Q: What surface of the target does the binder cover?

A: The target is a dirigent protein from Andropogoneae grasses. The binder, an 85-residue minibinder, lies along an exposed strand edge and covers the neighboring strands and loops. The structures and binding effects described here all come from prediction rather than measurement.

Q: The target's sequence is MAMNPPSSIVASMAAPVPAKFTKFTFRTLYIRRTDPGSKEMSQAGRPSDQLGRRNISDCPIYDGRGSNASLVGRIQGITVQIGNAHQLVTIVFETQRLKGSTLLTNGMVTAGSDEWAIYGGTGVFAMATGIIKRKNLADRTGGNTDELSMEVFCPVFG

The starting binder is MSKFYSDFFGDFDEIYKELFEKVEKETGKKLVNVNEMTIERDGDKVLELSATMIVSKDKEKYIIEVKAIQTKDGVKIKELKEKKL

Backbone model:
């Protein structure tokens, strides 16, 4: 045979395309990095330019800043200095309706406001895409807290 | 300058500076290079500081592996291992 193409080439003409999406909106969530139970390990980078400086983190996400806030999940992964600080993390949900579902997200971290891509997910968030908007809150509030809002789009297959 | 230190990395540089100074004072040797530095945290508490560094005295070099904690009275060395190169 002159060639033996993968069967997916021939069969791909029948694959369904999503016609609609389920949208999840999280208006305000908080990564409370200095709360008890937030775990981080920081490692130095190269002295001249900080290349490779990194923070490995397992931090709680709450739906508020006060003592009455409920735990929503955890953000787990690494932030590494490669010129910019790059964050590569998974959000693991712990709320009863979303428990065990995850969002996969990447983006840069700056001193101010950032946008992180949602490029996947699992469970309720299977095949998710979307965006996270991040704002680091000022030091005068105590501790180290990031404010997040998220728009998550999950395809619906018939 | 101080704004940079309040990002993800916090008071990282200040804690390490204190550790390096205490290692130099305890060993009587001068810092040549730092190969590795790690801070482990739970919330705002530092659980462990560790570093691997090269120091020198009288034209001889040594590898130091150090573990420390941060207390109210400053960094306290808990373990220091030294090997001549």
């Amino acid at each position: 045979m002159a060639m033996n193409p993968p069967s997916s080439i021939v069969a791909s003409m029948a694959a369904p395309v999503p016609a609609k999406f389920t949208k999840f909106t999280f208006r305000t969530l908080y990564i409370r990095r200095t709360d008890p139970g937030s775990k981080e390990m920081s490692q130095a980078g190269r002295p001249s330019d900080q290349l490779g400086r990194r923070n490995i983190s397992d931090c709680p996400i709450y739906d508020g800043r006060g003592s009455n806030a409920s735990l929503v999940g955890r953000i787990q992964g690494i932030t590494v200095q490669i010129g910019n600080a790059h964050q590569l993390v998974t959000i693991v949900f712990e709320t009863q309706r979303l428990k065990g579902s995850t969002l996969l997200t990447n983006g840069m971290v700056t001193a101010g406001s950032d946008e992180w891509a949602i490029y996947g997910g699992t469970g309720v968030f299977a095949m998710a895409t979307g965006i996270i908007k991040r704002k680091n809150l000022a030091d005068r509030t105590g501790g180290n807290t990031d404010e997040l809002s998220m728009e998550v789009f999950c395809p619906v297959f018939g | 300058m101080s704004k940079f230190y309040s990002d993800f990395f916090g008071d990282f540089d200040e804690i390490y500076k204190e550790l390096f100074e205490k290692v130099e004072k305890e060993t009587g040797k001068k810092l040549v290079n730092v190969n590795e530095m790690t801070i482990e945290r739970d919330g705002d508490k530092v659980l462990e500081l560790s570093a691997t560094m090269i120091v020198s005295k009288d034209k001889e070099k040594y590898i130091i592996e150090v573990k420390a904690i941060q207390t109210k009275d400053g960094v306290k060395i808990k373990e220091l291992k030294e090997k001549k190169l």

How do they meet?

A: The binder's first strand pairs with the target backbone, with M37, I39, R41 and G43 bonding to target A44, S42, E40 and S38, respectively. Binder F8, in a loop, rests on target R33, T79 and V109. In the first helix, F9 lies against target R53 and R54, and F12 against S42, Q43, A44 and R53.

Q: What happens with F4W in the opening loop, F12Y in the helix and M37Q in the strand?

A: Predicted affinity is far lower. F4 has no stable contact to begin with, while the other changes add polar groups to the helix packing and the paired strand. The variant cannot be placed reliably, so the cause is unclear. The start remains the working design.

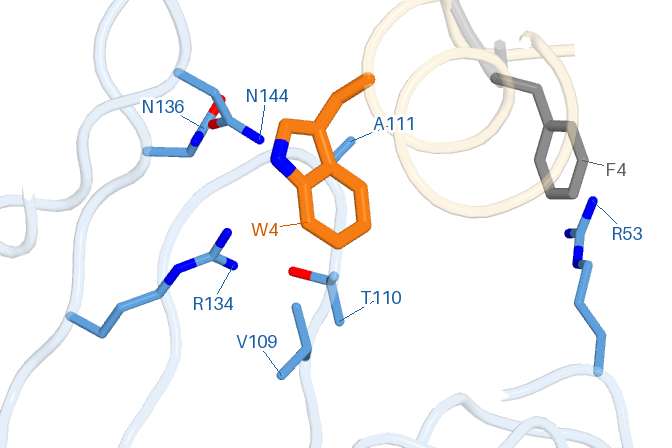
Binder change F4W, overlaid on the earlier pose near target V109, T110 and A111, with the old side chain gray, the new one orange and target residues blue. Throughout, dashed lines are the polar contacts of just the one model drawn; the text counts only contacts that most of the models share.

Q: What about T27S in the helix, M37Y, and D44G in the loop after the strand?

A: These are predicted to strengthen binding, and all enter the working design. Y37 keeps the backbone bond to target A44 and adds packing against it, plausibly because a flat ring covers a small alanine well. Binder F4 also reaches target T110. S27 stays off the interface and G44 only grazes it, though neither can be ruled out as a contributor.

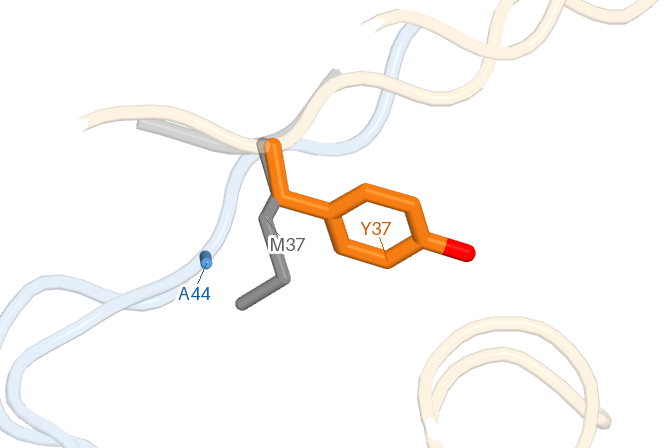
Binder change M37Y beside target A44.

Q: How do D7Q in the opening loop and F9Y and F12L in the helix fare?

A: The calculation disfavors them. Y9 leaves target R53 and R54 and hydrogen-bonds to E40, while the smaller L12 retains only S42. Q7, like D7, makes just glancing contact. The new polar bond apparently cannot repay the lost aromatic packing.

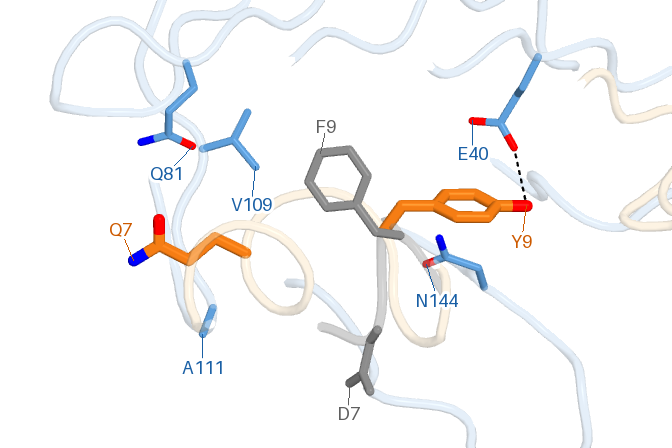
Binder changes D7Q and F9Y with target E40, V109 and A111, the old binder overlaid on the new pose.

Q: And D11E in the helix, with V46P and K59E in loops?

A: Predicted affinity is higher, so these are carried forward. E11 hydrogen-bonds to target N144, where the shorter aspartate had no stable partner. Positions 46 and 59 remain off the interface. The binder also shifts: F9 gains target T79, and R41 gains T34 and a salt bridge to E40, while F12 loses Q43 and A44 and F4 loses T110. The benefit may be spread across this rearrangement.

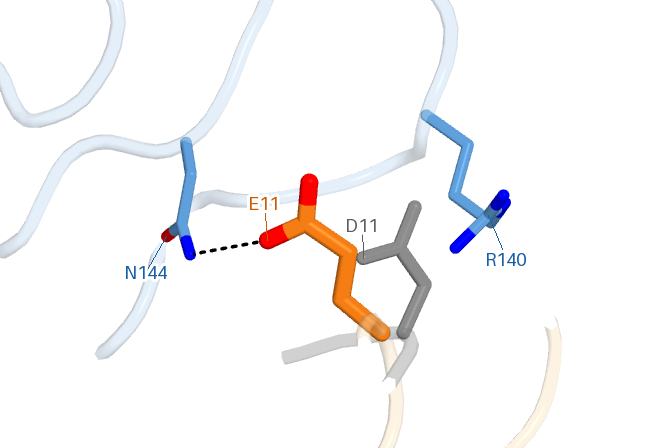
Binder change D11E with target R140 and N144, the old binder overlaid on the new pose.

Q: What do the helix changes Y16L and E21K do?

A: They are strongly favored by the calculation and join the working design. Neither position holds a contact with the target, before or after. Binder F9 now also packs against target A85, but that hardly explains so large a gain. The helix may simply sit better.

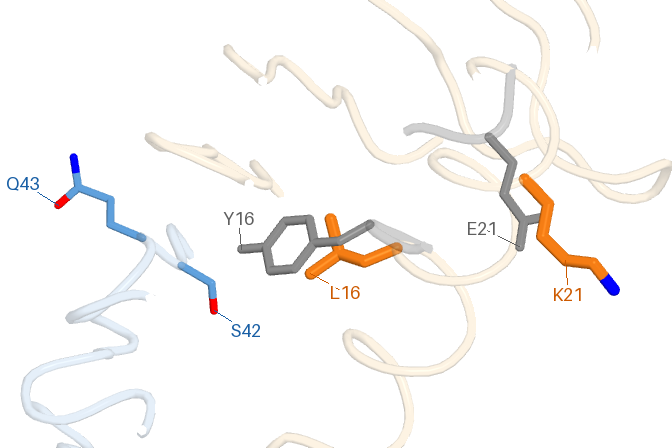
Binder changes Y16L and E21K with target S42 and Q43.

Q: What about F9S, with Y37M and I39V in the strand?

A: This step is computed to be very unfavorable. F9 had been nestled among target R53, R54, N55, T79 and A85, a space serine is too small to fill. M37 and V39 keep their backbone bonds, but the tyrosine's packing on target Q43 and A44 disappears. The binder shifts, and D13 loses its salt bridge to target R53.

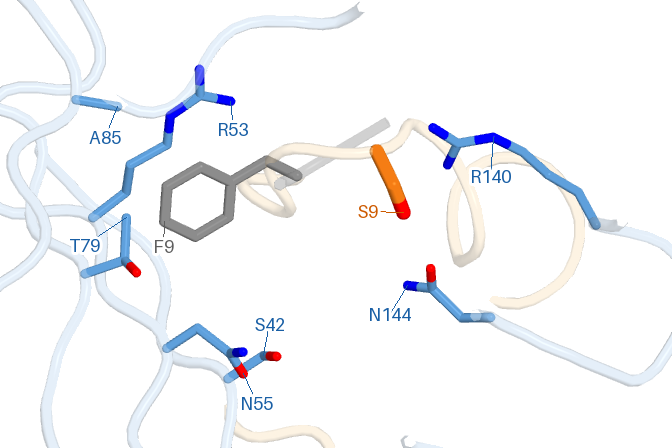
Binder change F9S with target R53, N55, T79 and A85.

Q: How about D7F and F8M in the loop, plus Y37R?

A: They are predicted to weaken binding greatly. F7 trades target T110 for V109 and R134, and R37 adds hydrogen bonds to S42. However, M8 gives up R33, T79 and V109, lying against E40 and N55 as the pose moves. A flexible chain probably fills this site less well than a ring.

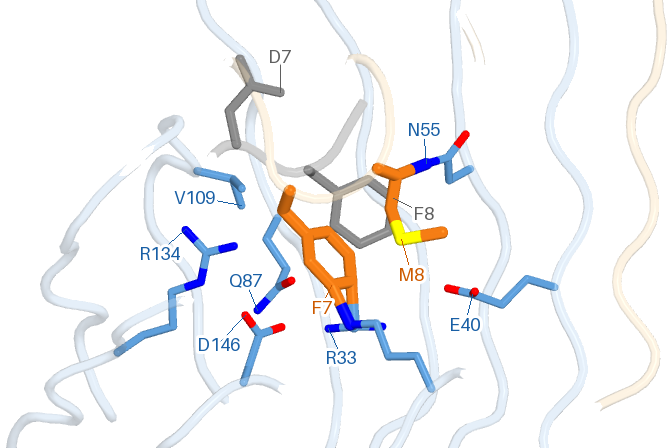
Binder changes F8M and D7F with target R33, E40, N55, V109 and R134.

Q: What follows from E11Y, with D42I in the strand?

A: Predicted affinity is lower. Y11 lies against target T141 and G142 instead of bonding to N144. I42 touches target K39 but cannot form the salt bridge that D42 makes. Packing seems a poor substitute for these polar interactions.

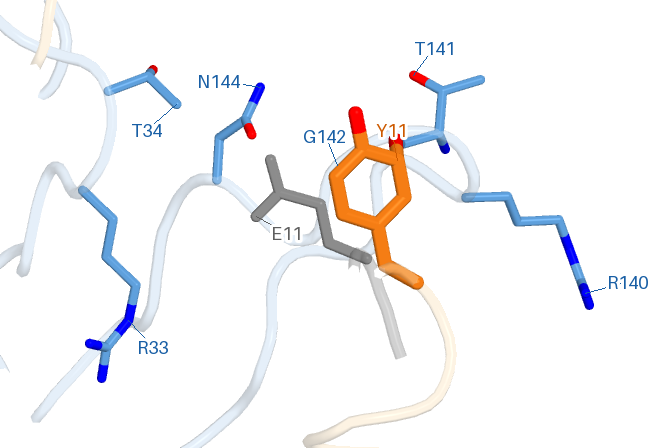
Binder change E11Y with target T141, G142 and N144.

Q: And F9L, Y37R and D42H together?

A: The calculation strongly disfavors them. They remove two interface rings and the negative charge facing target K39. No reliable pose emerges, so the new contacts are unknown.

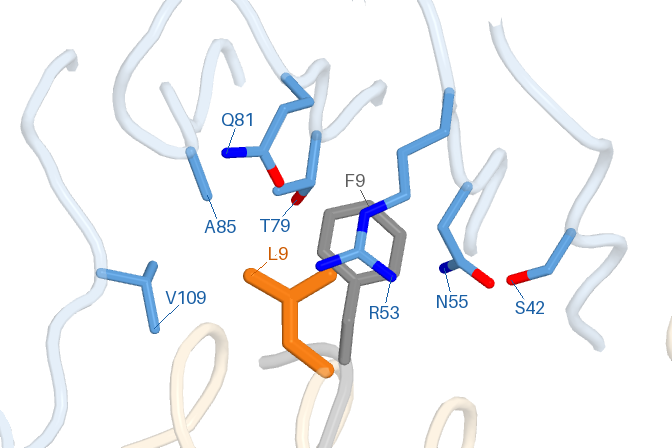
Binder change F9L, overlaid on the earlier pose, with target R53, N55, T79 and A85.

Q: What about E11Q, with N33G and Y37K in the strand?

A: Predicted affinity is much lower. Q11 loses the bond to target N144, and G33 gives up a faint touch on P47. K37 still rests on A44 but loses Q43 and the backbone bond, which suggests that this end of the strand pairing loosens as the binder shifts.

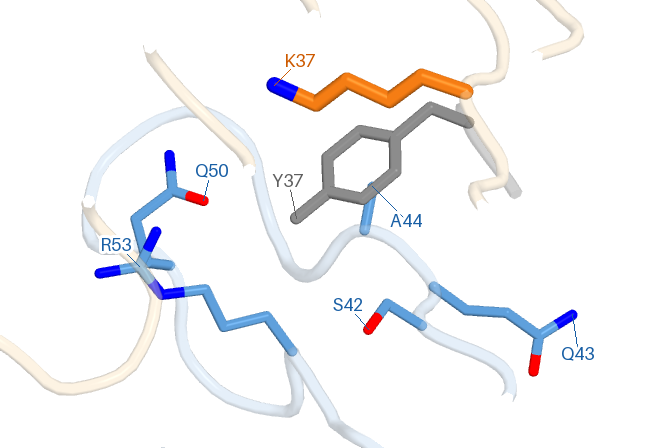
Binder change Y37K with target Q43 and A44.

Q: How does E11Q do alongside F8W and Y37E?

A: That combination is predicted to weaken binding sharply. This time Q11 keeps the bond to target N144, so that bond alone is not enough. W8 retains N55, T79 and V109 but swaps R33 for T110, and E37 loses Q43. The larger ring may fit poorly, or the tyrosine may be missed.

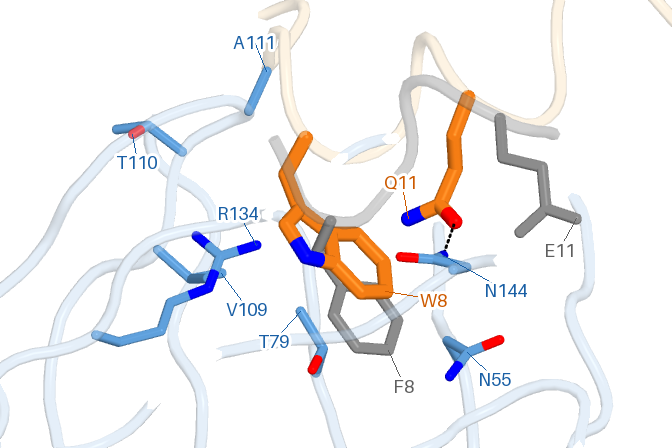
Binder changes F8W and E11Q with target N55, T79, V109, T110 and N144.

Q: What of Y5L in the opening loop, with Y37F and I39M?

A: They are computed to be unfavorable. Y5 had packed on target N144 and bonded through its backbone to N136, whereas L5 only brushes A111. Binder E11 loses N144 too. F37 keeps its backbone bond but not its packing, and M39's added contact with target S42 apparently does not compensate.

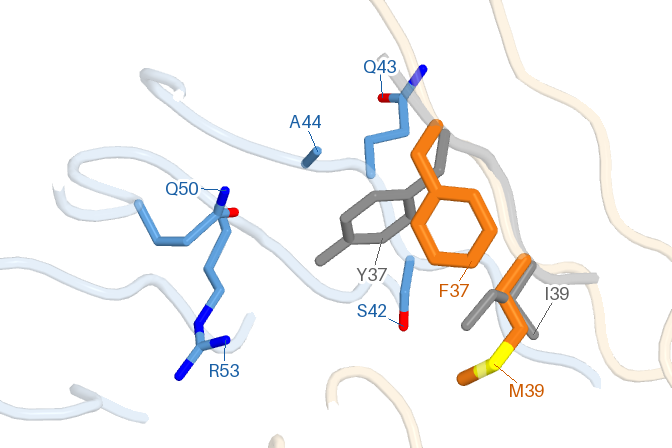
Binder changes Y37F and I39M with target S42, Q43 and A44.

Q: And E11Q with its helix neighbor F12I?

A: The pair is disfavored by the calculation. I12 touches target S42 just as F12 does, while Q11 only grazes N144. An uncharged amide may hold that partner less reliably than glutamate, although the branched isoleucine could also disturb the helix.

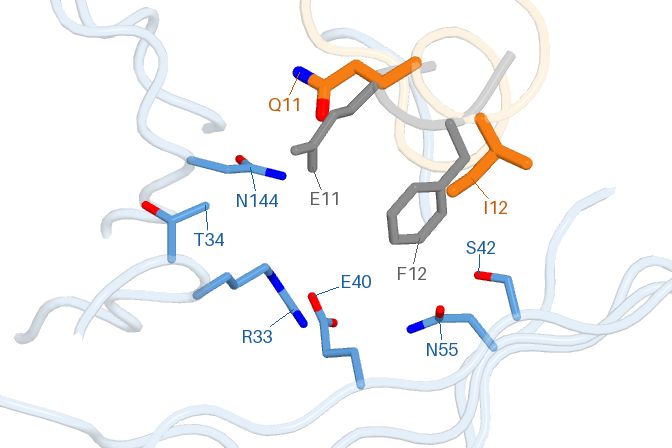
Binder changes F12I and E11Q with target S42 and N144.

Q: What happens with D7S, Y37P and I39V?

A: Predicted affinity is far lower. S7 gains hydrogen bonds to the backbone of target T110 and A111. P37 loses Q43, yet both strand positions retain backbone bonds. The contacts explain little here, but proline lacks a backbone NH and may strain the strand.

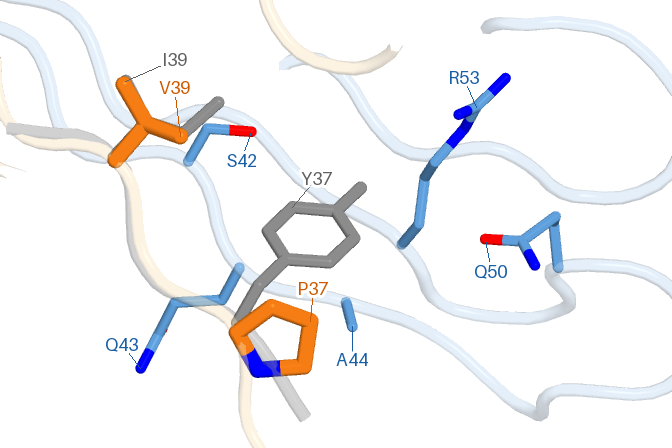
Binder changes Y37P and I39V with target S42, Q43 and A44.

Q: How about D13N in the helix, with Y37S?

A: These are predicted to weaken binding substantially. Neutral N13 cannot keep the salt bridge to target R53. S37 preserves the backbone bond but no longer covers Q43 and A44, and binder F8 slips off target R33. Lost charge and lost packing may both matter.

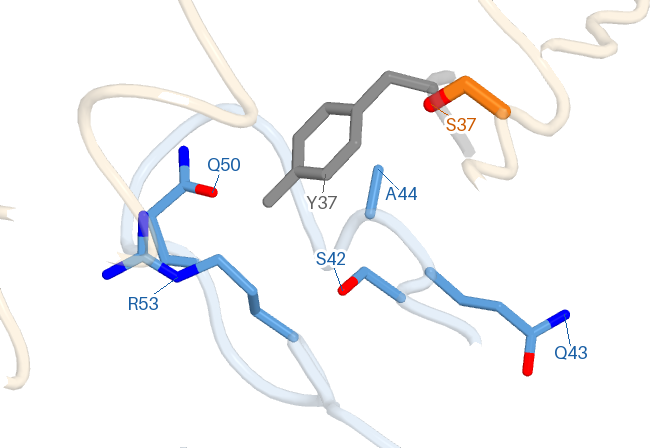
Binder change Y37S with target Q43, A44 and R53.

Q: What about F8S and Y37F, with G43M just past the strand?

A: The step is computed to be highly unfavorable. F37 spreads over target S42, Q43, A44 and R53, and M43 adds packing on T34, D35 and S38. But S8 exchanges all of the ring's packing for a hydrogen bond to target E40. Emptying that site is the likeliest cause, though losing a flexible glycine could contribute.

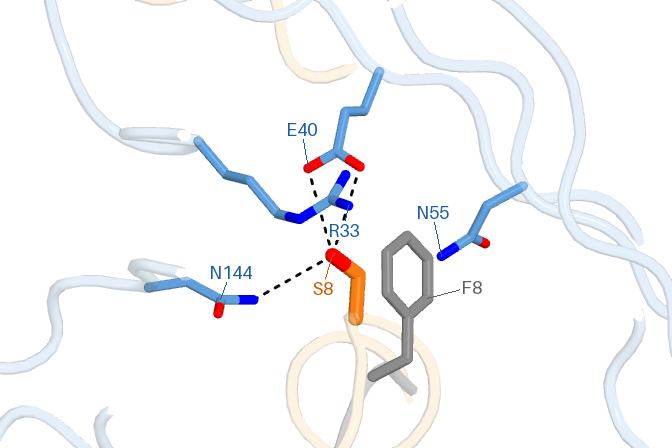
Binder change F8S with target R33, E40 and N55, the old binder overlaid on the new pose.

Q: And E11D, with K29R in a loop and K81V in the fourth strand?

A: Predicted affinity is much lower. D11 has the same charge but only skims target N144, and binder F9 loses target T79 and A85. Positions 29 and 81 stay off the interface. As in the earlier D11E step, reach seems to matter, though the change is again not isolated.

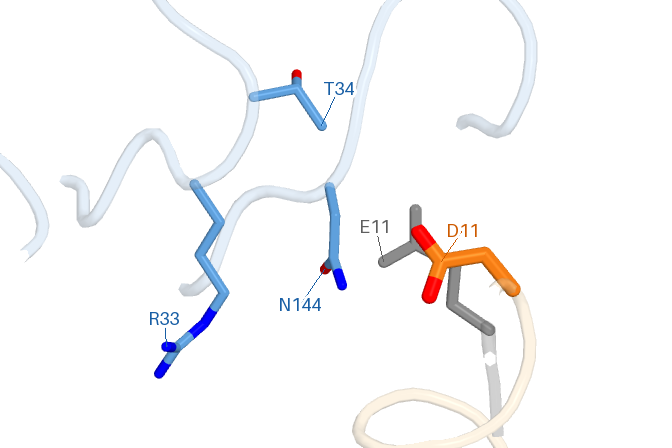
Binder change E11D with target R33, T34 and N144.

Q: What do R41I and D42W do in the strand?

A: They are strongly disfavored by the calculation. They remove the salt bridges to target E40 and K39, and the variant has no dependable pose. Large nonpolar groups probably suit this charged stretch badly, even though R41 sits near the like charge of target R33.

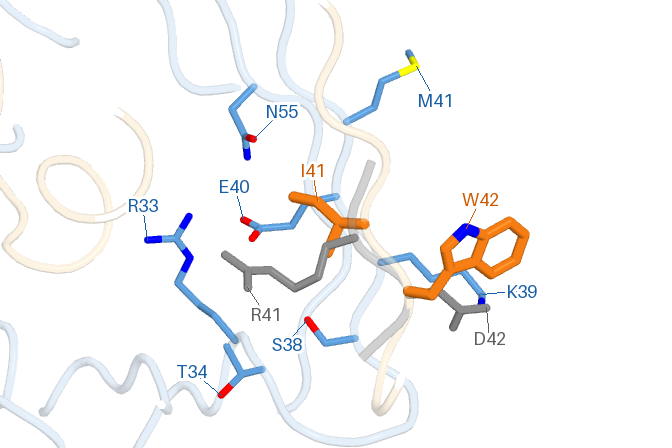
Binder changes R41I and D42W, overlaid on the earlier pose, with target R33, K39 and E40.

Q: Which design is best overall?

A: The working design, with D11E, Y16L, E21K, T27S, M37Y, D44G, V46P and K59E. Its predicted affinity is far higher than the start's, and its interface is modelled with confidence.

Its sequence is MSKFYSDFFGEFDEILKELFKKVEKESGKKLVNVNEYTIERDGGKPLELSATMIVSKDEEKYIIEVKAIQTKDGVKIKELKEKKL

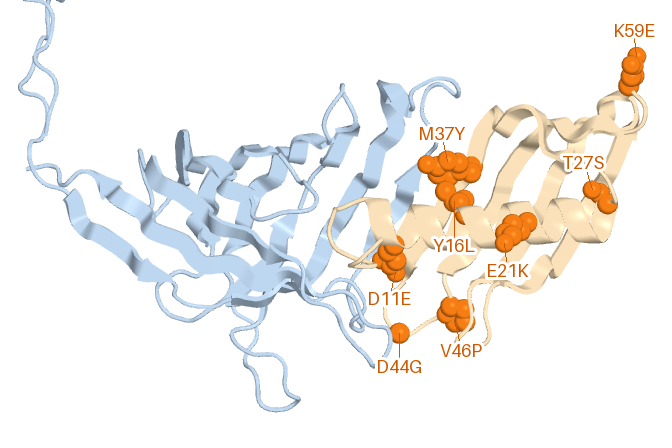
The final complex, with the target pale blue, the binder pale orange and side chains that differ from the start as orange spheres.

Q: What does this target want from a binder?

A: Every step combines changes, so the lessons for single positions are inferences. The predictions favor a strand paired along target S38 to A44, with binder Y37 covering Q43 and A44, and R41 and D42 matching the charges of target E40 and K39. They favor phenylalanines at binder positions 8 and 9, over the patch around target N55 and T79, supported by Y5 and F12. Binder E11 supplies the reach for target N144, and D13 the charge for R53. Away from the interface, the L16 and K21 pair is also favored.

The predictions argue against shrinking or enlarging the central rings, replacing Y37, shortening or neutralizing E11, and giving up salt bridges. New contacts elsewhere do not make up for those losses in any of these variants.